# Editing a minibinder against a potential acrAB operon repressor

The target was a potential acrAB operon repressor from Stappiaceae: MSEKLSRAETADARRKHIVETAAICFVEQGFHQTGIRDIAKRAGVSLGNIYNHFGGKTELIAEIATLEAEELAELQEGLTTNTDPLAALETFVERYLKLCSQPENAALTIEILAEAMRNPVIVEGFLTNRDSLLLALEDQIAAIRKLSGGNPDIPDRDCAKFTLDLIEGLSMRIAFSERKPSKRELNSLKRAVKRLV

The starting design was a 77-residue minibinder: SRLTAKEAVEEIYEAVKSYNDGTDDDDMSADEKKALADELEFLLDELEKAGFAGFSSGKGRILSILQAKRIAKKLRA

Predicted starting complex, target first:
């Protein structure tokens, strides 16, 4: 038996469906080769319905940041709920590498970054998501360093930034090869991150 | 039995997640590869039959549909 939704909930579900459909289209066809009519047809909605919710294709790619936030929240939760900060960091490294290295995720990231170079406003939500991830990672690094008793040469925030840079850089190379990260790559990455911390 | 679009997407997501977390393809037996490709292809077919007009949540669930197609093709090769 279908659950009845309020007018606001039905509109929100429709909005979300359109954004999700757009994400699929952008991965399969590319941002510039995807028209609003293509998205409307695939989503099963009218062209007018899309324009009632969004100003156009640029707003649709910007709204994908909301879909991304759920994935990143799960990674952040893993960092904060584990009582062993080093183990939590290593688990995060593995999960984030595996996530970012999927060709579909890499493809969508490339489409977003290309548009952000010409229209920075679309990246605001993605930057907010990344800042939240950086803060969680910085807290984890601080916790590890507190337990180790050292005075590291690299500030906690820079260490968090370099950690993400290492994962993201390696992930793109893996994604273009359409393969999984190898056990050796993952272990080498974890060792490199530990040396930064 | 027949799956709704929502059910098919959730099963696709879980199967893709399990694959991504698991053994390297080179360490999978031929039987394991064929079984997973069969499962992904079945779920993708169920999604097509159900008509993708339902709502789902999260980038991971939506992109898992595309990931399942690629993974099944790779495992068949």
């Amino acid at each position: 038996m279908s659950e009845k939704l309020s007018r606001a909930e039905t509109a929100d579900a429709r909005r979300k469906h359109i954004v999700e459909t757009a994400a699929i289209c952008f991965v399969e066809q590319g941002f510039h080769q995807t028209g609003i009519r293509d998205i409307a047809k695939r989503a099963g909605v009218s062209l007018g319905n899309i324009y009632n919710h969004f100003g156009g294709k640029t707003e649709l790619i910007a709204e994908i940041a909301t879909l991304e936030a759920e994935e990143l929240a799960e990674l952040q939760e893993g960092l904060t709920t584990n009582t062993d900060p080093l183990a939590a960091l290593e688990t995060f490294v593995e999960r984030y590498l595996k996530l970012c290295s999927q060709p579909e995720n890499a493809a969508l990231t490339i489409e977003i970054l290309a548009e952000a170079m010409r229209n920075p406003v679309i990246v605001e939500g993605f930057l907010t998501n990344r800042d939240s991830l950086l803060l969680a990672l910085e807290d984890q690094i601080a916790a590890i360093r507190k337990l180790s008793g050292g005075n590291p040469d690299i500030p906690d925030r820079d260490c968090a930034k370099f950690t993400l840079d290492l994962i993201e850089g390696l992930s793109m190379r893996i994604a273009f090869s359409e393969r999984k990260p190898s056990k050796r790559e993952l272990n080498s990455l974890k060792r490199a991150v530990k040396r930064l911390v | 039995s027949r799956l709704t679009a929502k059910e098919a997407v959730e099963e696709i997501y879980e199967a893709v997640k399990s694959y991504n977390d698991g053994t390297d393809d080179d360490d999978m037996s031929a039987d394991e590869k064929k079984a997973l490709a069969d499962e992904l292809e079945f779920l993708l077919d169920e999604l097509e039959k159900a008509g993708f007009a339902g709502f789902s949540s999260g980038k991971g669930r939506i992109l898992s549909i595309l990931q399942a197609k690629r993974i099944a093709k790779k495992l068949r090769a």

In the starting model, the binder's third helix lay across a mostly helical site. There the target offered nonpolar side chains (Ile24, Val27, Leu67, Leu108) among acidic ones (Glu20, Glu68, Glu71, Glu104). The end of the binder's first helix and the loop after it reached the target's loop residues Gln102 and Lys180. All structures and outcomes here were computed, and none was confirmed by experiment.

## Step 1: D25L

Binder Asp25, in the loop after helix 1, formed a salt bridge with target Lys180. With D25L introduced, the predicted affinity for the target fell. The variant could not be placed reliably, so its contacts were unknown. Leucine cannot pair with a positive charge, which may explain the loss.

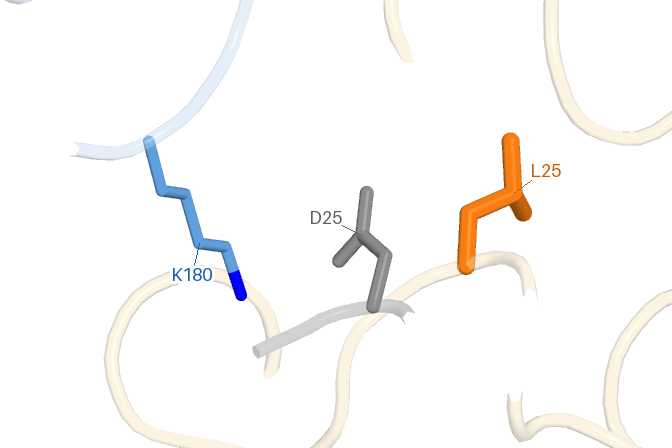
D25L beside target Lys180, with the old side chain in gray, the new one in orange and the target in blue. The close-ups each come from a single predicted structure, whose polar contacts are dashed; the text goes by what most predictions agree on, which may be fewer bonds.

## Step 2: N20S

Binder Asn20, in helix 1, hydrogen-bonded to target Gln102. Of the running best and the N20S variant, the better predicted binder was the running best, by a wide margin. No dependable complex emerged. Serine is polar too, but it may have been too short to reach the glutamine.

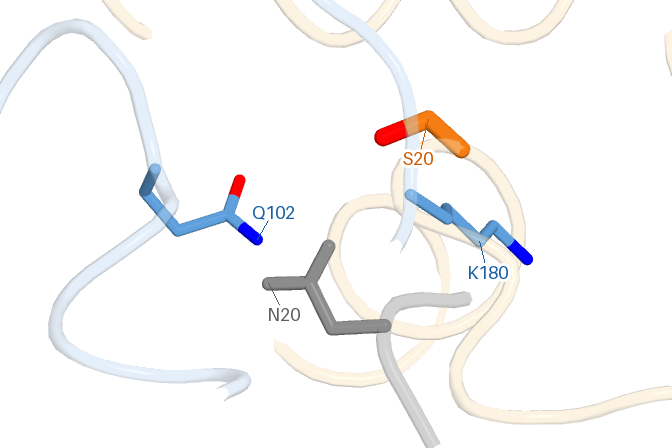
N20S overlaid on the earlier pose, with target Gln102 and Lys180.

## Step 3: I62F

Binder Ile62, in helix 3, rested against target Glu20 and Ile24. In the I62F variant, predicted recognition of the target was far poorer. The binder's position became uncertain. A plausible reading is that a spot suited to a compact, branched side chain had no room for an aromatic ring.

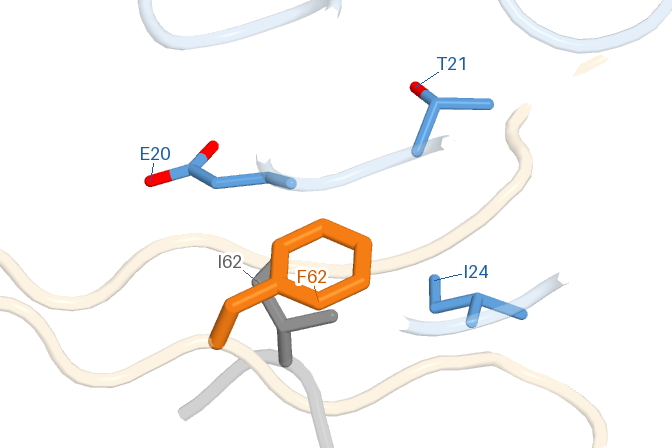
I62F overlaid on the earlier pose, with target Glu20, Thr21 and Ile24.

## Step 4: S57D

Binder Ser57, in the loop before helix 3, hydrogen-bonded through its backbone to target Glu20. With S57D in place, predicted binding fell sharply. There was no trustworthy arrangement to inspect, but a new negative charge so near that glutamate would probably be repelled.

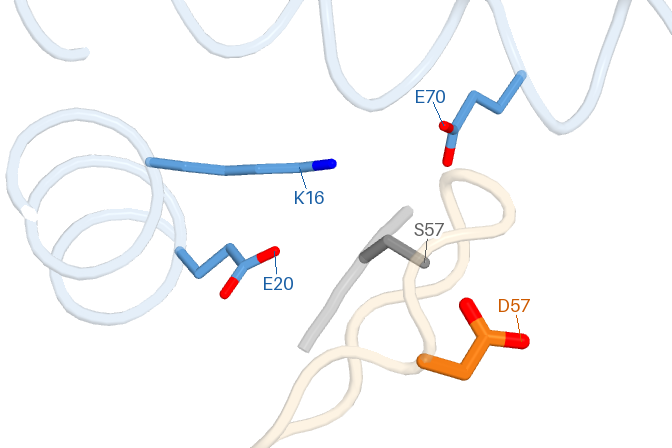
S57D overlaid on the earlier pose, with target Lys16, Glu20 and Glu70.

## Step 5: R70N

Binder Arg70, in helix 3, met the target through a hydrogen bond to Gln102, contact with Pro103 and a salt bridge to Glu104. The modeling suggested that R70N greatly loosened binding relative to the running best. The new contacts could not be established, though asparagine likely lacked both the reach and the charge for this job.

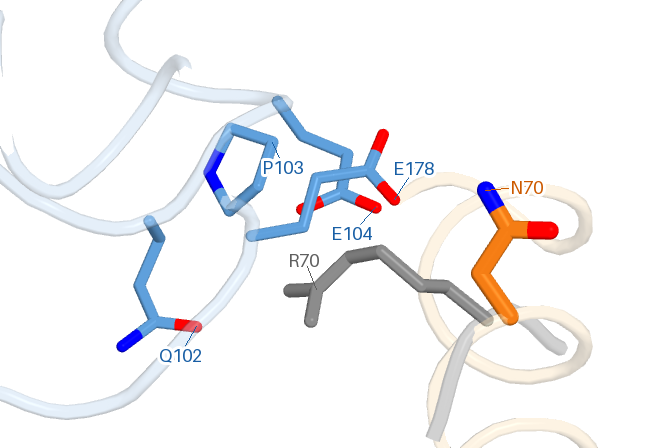
R70N overlaid on the earlier pose, with target Gln102, Pro103, Glu104 and Glu178.

## Step 6: S56P

Binder Ser56, in the loop before helix 3, only grazed target Lys16 and Glu20. With S56P introduced, predicted affinity rose substantially, and this variant replaced the starting design as the running best.

Pro56 nestled against target Ala13 and Lys16. Its ring probably supplied a nonpolar surface for the alanine methyl and the hydrocarbon part of the lysine. Proline also restricts the backbone, which may have held the loop in a useful shape.

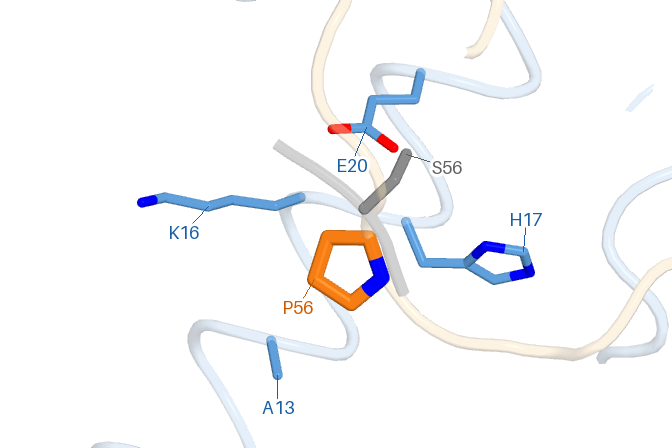
S56P with target Ala13, Lys16, His17 and Glu20.

## Step 7: T23F

Binder Thr23, just past helix 1, made a backbone hydrogen bond to target Lys180. In the T23F variant, predicted recognition was better, so the edit was carried forward alongside S56P.

Phe23 lay against target Lys98, Ser182, Lys183 and Leu186. Next door, binder Asp24 gained contact with target Arg179 and Lys180, plus a backbone-to-backbone hydrogen bond with target Pro181. Farther away, binder Lys59 lost its salt bridge to target Glu68. The ring, cushioned by leucine and the lysine stems, probably anchored this loop well enough to outweigh that loss.

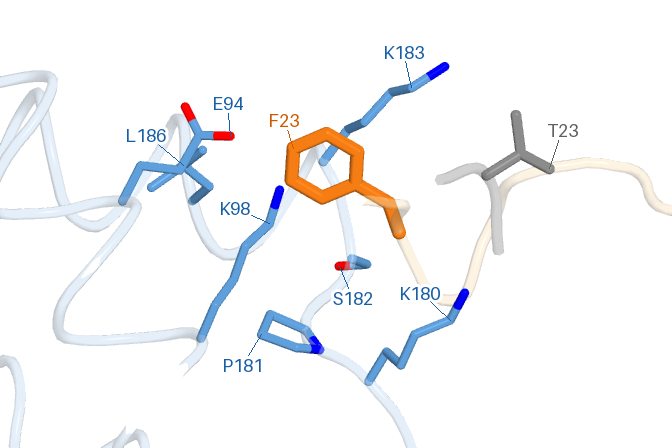
T23F with the old binder overlaid on the new pose, showing target Lys98, Lys180, Ser182, Lys183 and Leu186.

## Step 8: D26W

In the running best, the binder's loop residue Asp26 formed a salt bridge with target Lys183. Between that design and the D26W variant, the prediction strongly favored the running best. The variant had no well-defined docking position. Later steps shed the same bridge without a predicted cost, so the bulk of tryptophan may have mattered more than the missing charge.

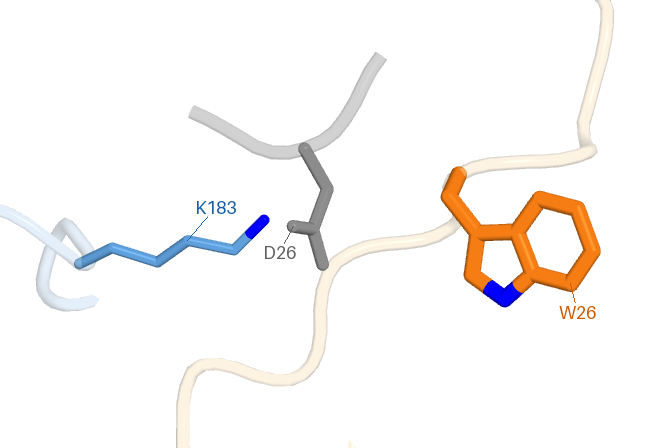
D26W overlaid on the earlier pose, with target Lys183.

## Step 9: R70L

Binder Arg70 still leaned on target Pro103 and paired with target Glu104. With R70L in place, predicted binding dropped steeply. Leu70 hardly reached Glu104. Binder Pro56 also lost contact with target Ala13, and binder Ser57 lost its backbone bond to target Glu20. Removing the charge pair seems to have disturbed the fit well beyond the edited position.

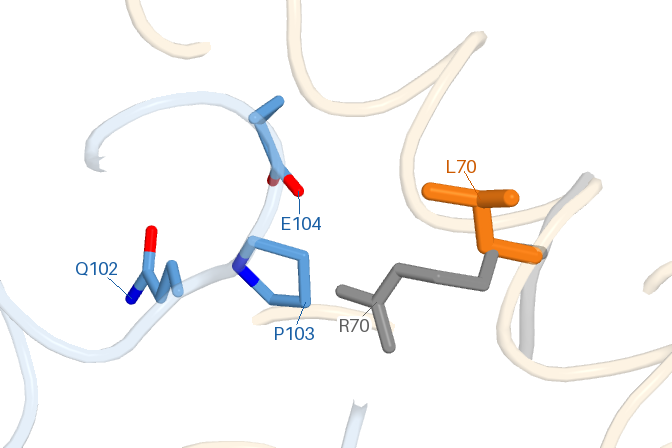
R70L with target Gln102, Pro103 and Glu104.

## Step 10: K69L

Binder Lys69, in helix 3, only brushed target Glu28, and in the starting model it sat near the like charge of target Arg42. The calculation suggested that K69L bound much more loosely than the running best. No credible placement was obtained, and the lysine's sparse contacts did not explain so large an effect.

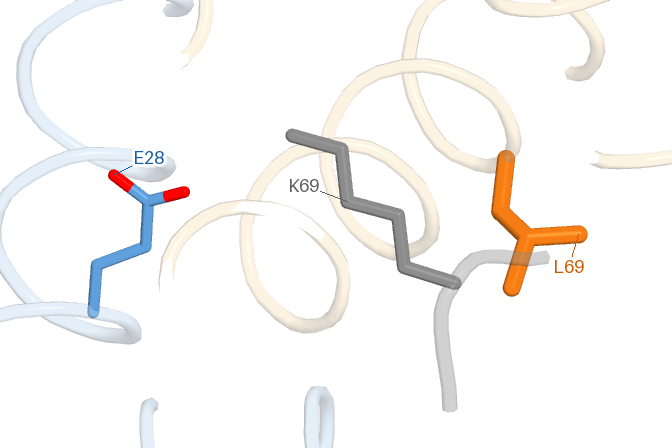
K69L overlaid on the earlier pose, with target Glu28.

## Step 11: K59L

Binder Lys59, at the start of helix 3, lay along target Leu67, Glu68, Glu71 and Leu108, with a salt bridge to Glu71. With K59L introduced, computed affinity rose. The running best now carried S56P, T23F and K59L.

Leu59 gave up the bridge but stayed against target Leu67, Glu68 and Leu108. Binder Gln67 also gained contact with target Gln102 and a hydrogen bond to target Asn105. Despite the nearby acids, the target's leucines probably made this spot a better home for a nonpolar side chain.

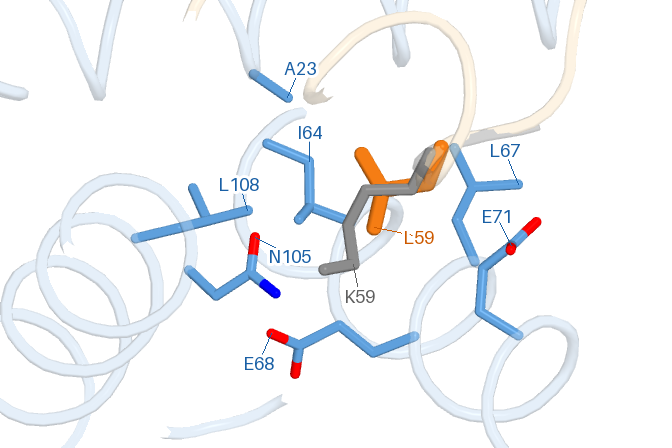
K59L with target Leu67, Glu68, Glu71, Asn105 and Leu108.

## Step 12: R70W

Binder Arg70 now pressed against target Pro103 and Glu104, keeping its salt bridge to the latter. Of the running best and the R70W variant, the running best was predicted to bind better. Trp70 touched target Glu178 instead, and binder Asn20 lost its hydrogen bond to target Gln102. Like asparagine and leucine, tryptophan could not supply a positive charge, the likeliest common cause of these losses.

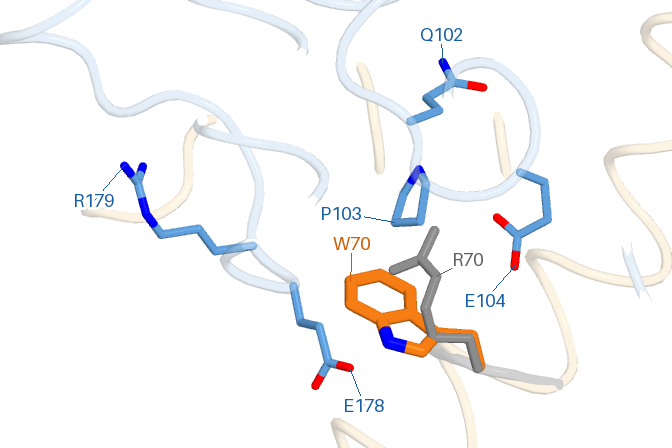
R70W with target Gln102, Pro103, Glu104 and Glu178.

## Step 13: D25S

By this point binder Asp25 sat against target Ser182 and Lys183 and hydrogen-bonded to that lysine's backbone. In the D25S variant, predicted recognition was essentially intact, and the running best stayed as it was. Ser25 made only glancing contact with Lys183, and binder Asp26 lost its salt bridge to the same residue. These interactions apparently added little in this design.

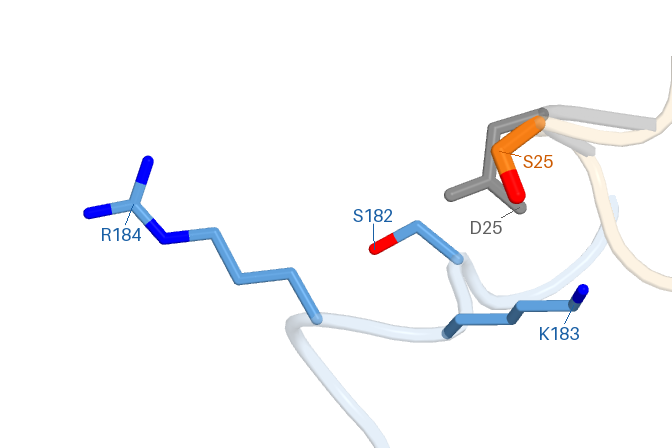
D25S with target Ser182, Lys183 and Arg184.

## Step 14: L59M

Binder Leu59 contacted target Leu67, Glu68 and Leu108. With L59M in place, predicted binding stayed about level, so leucine was kept. Met59 still touched target Leu67 but otherwise turned to target Glu20 and Ala23. This suggested that nonpolar character mattered more here than one exact shape.

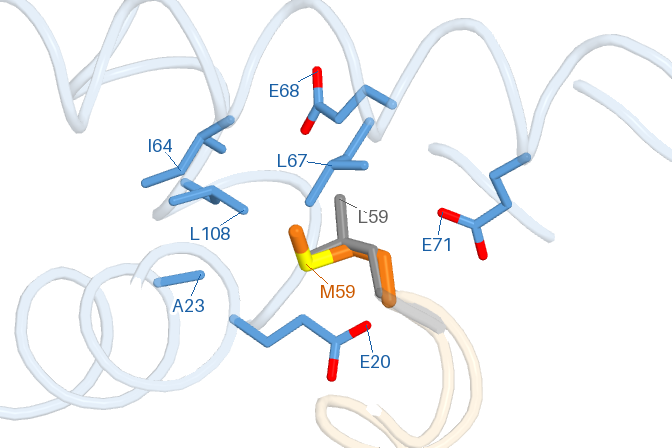
L59M with target Glu20, Ala23, Leu67, Glu68 and Leu108.

## Step 15: A53F

Binder Ala53, in the loop before helix 3, made marginal contact with target His17. The modeled complex suggested that A53F left binding about unchanged, and the edit was not kept.

Phe53 merely skimmed target Leu5 and Ala13, while binder Phe52 gained contact with target Glu20. The binder lost its Asp26 bridge to target Lys183, its Pro56 contact with target Ala13 and its Gly58 backbone bond to target Glu20. The ring apparently found no pocket, and the other changes may have offset one another.

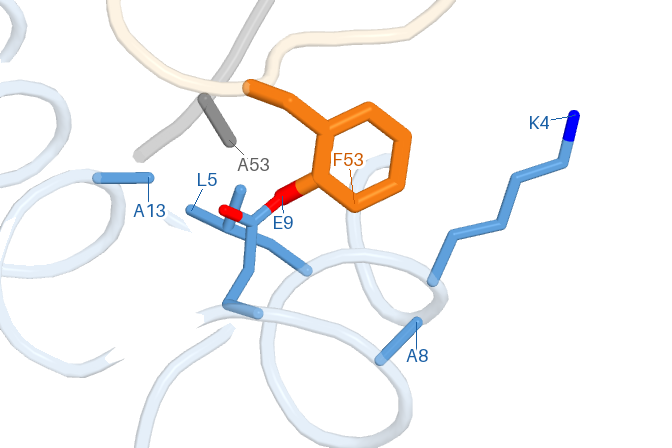
A53F with the old binder overlaid on the new pose, showing target Leu5, Ala8, Glu9 and Ala13.

## Step 16: D25P

Binder Asp25 still touched target Ser182 and Lys183, bonding to the latter's backbone. With D25P introduced, predicted affinity held roughly steady, leaving the running best in place.

Pro25 had no consistent target contact. Binder Asp26 lost its bridge to target Lys183, while binder Leu63 gained contact with target Asn105. Serine and proline were thus tolerated where leucine had not been, but leucine was tried in the starting design. Phe23 may since have made the loop less dependent on Asp25, although no variant tested that directly.

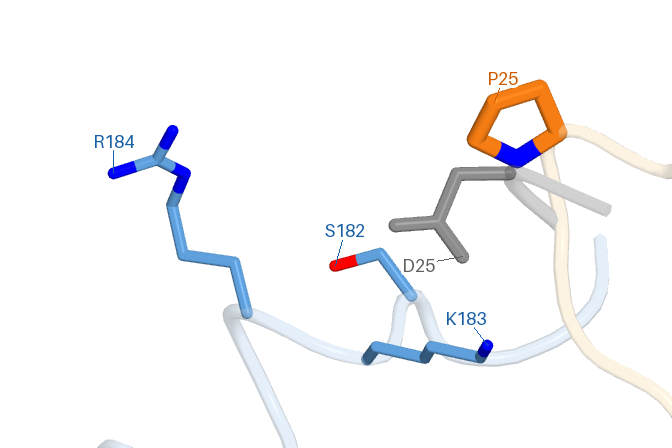
D25P with target Ser182, Lys183 and Arg184.

## The design with T23F, S56P and K59L

The best design overall, predicted to bind far better than the start, was: SRLTAKEAVEEIYEAVKSYNDGFDDDDMSADEKKALADELEFLLDELEKAGFAGFPSGLGRILSILQAKRIAKKLRA

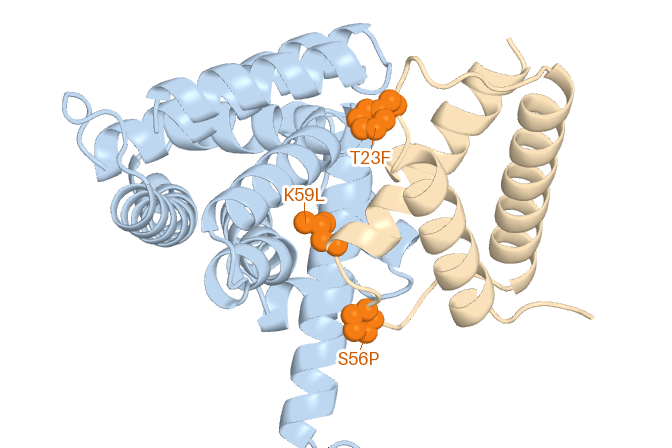
The whole final complex, with the target in pale blue, the binder in pale orange and side chains that differ from the start as orange spheres.

## What this target wants from a binder

The predictions favored a helix with nonpolar side chains along the site, supported by a loop contact on either side. On the helix, that meant leucine or methionine at binder position 59 against target Leu67, and isoleucine at 62 against target Ile24. Binder Leu66 and Gln67 also sat in the interface but were never edited. In the loops, the models preferred proline at 56 against target Ala13 and Lys16, and phenylalanine at 23 against target Lys98, Lys183 and Leu186.

They also favored keeping certain polar binder residues: Arg70 for its charge pair with target Glu104, Asn20 for its hydrogen bond to target Gln102, and Lys69 for reasons the contacts left unclear. Binder positions 25 and 53 were forgiving in the final design, though the edits there gained nothing.

The changes to avoid, by these predictions, were an acid at binder position 57 beside target Glu20, a large aromatic at 62 or 26, a shorter side chain at 20, leucine at 69, and an uncharged residue at 70.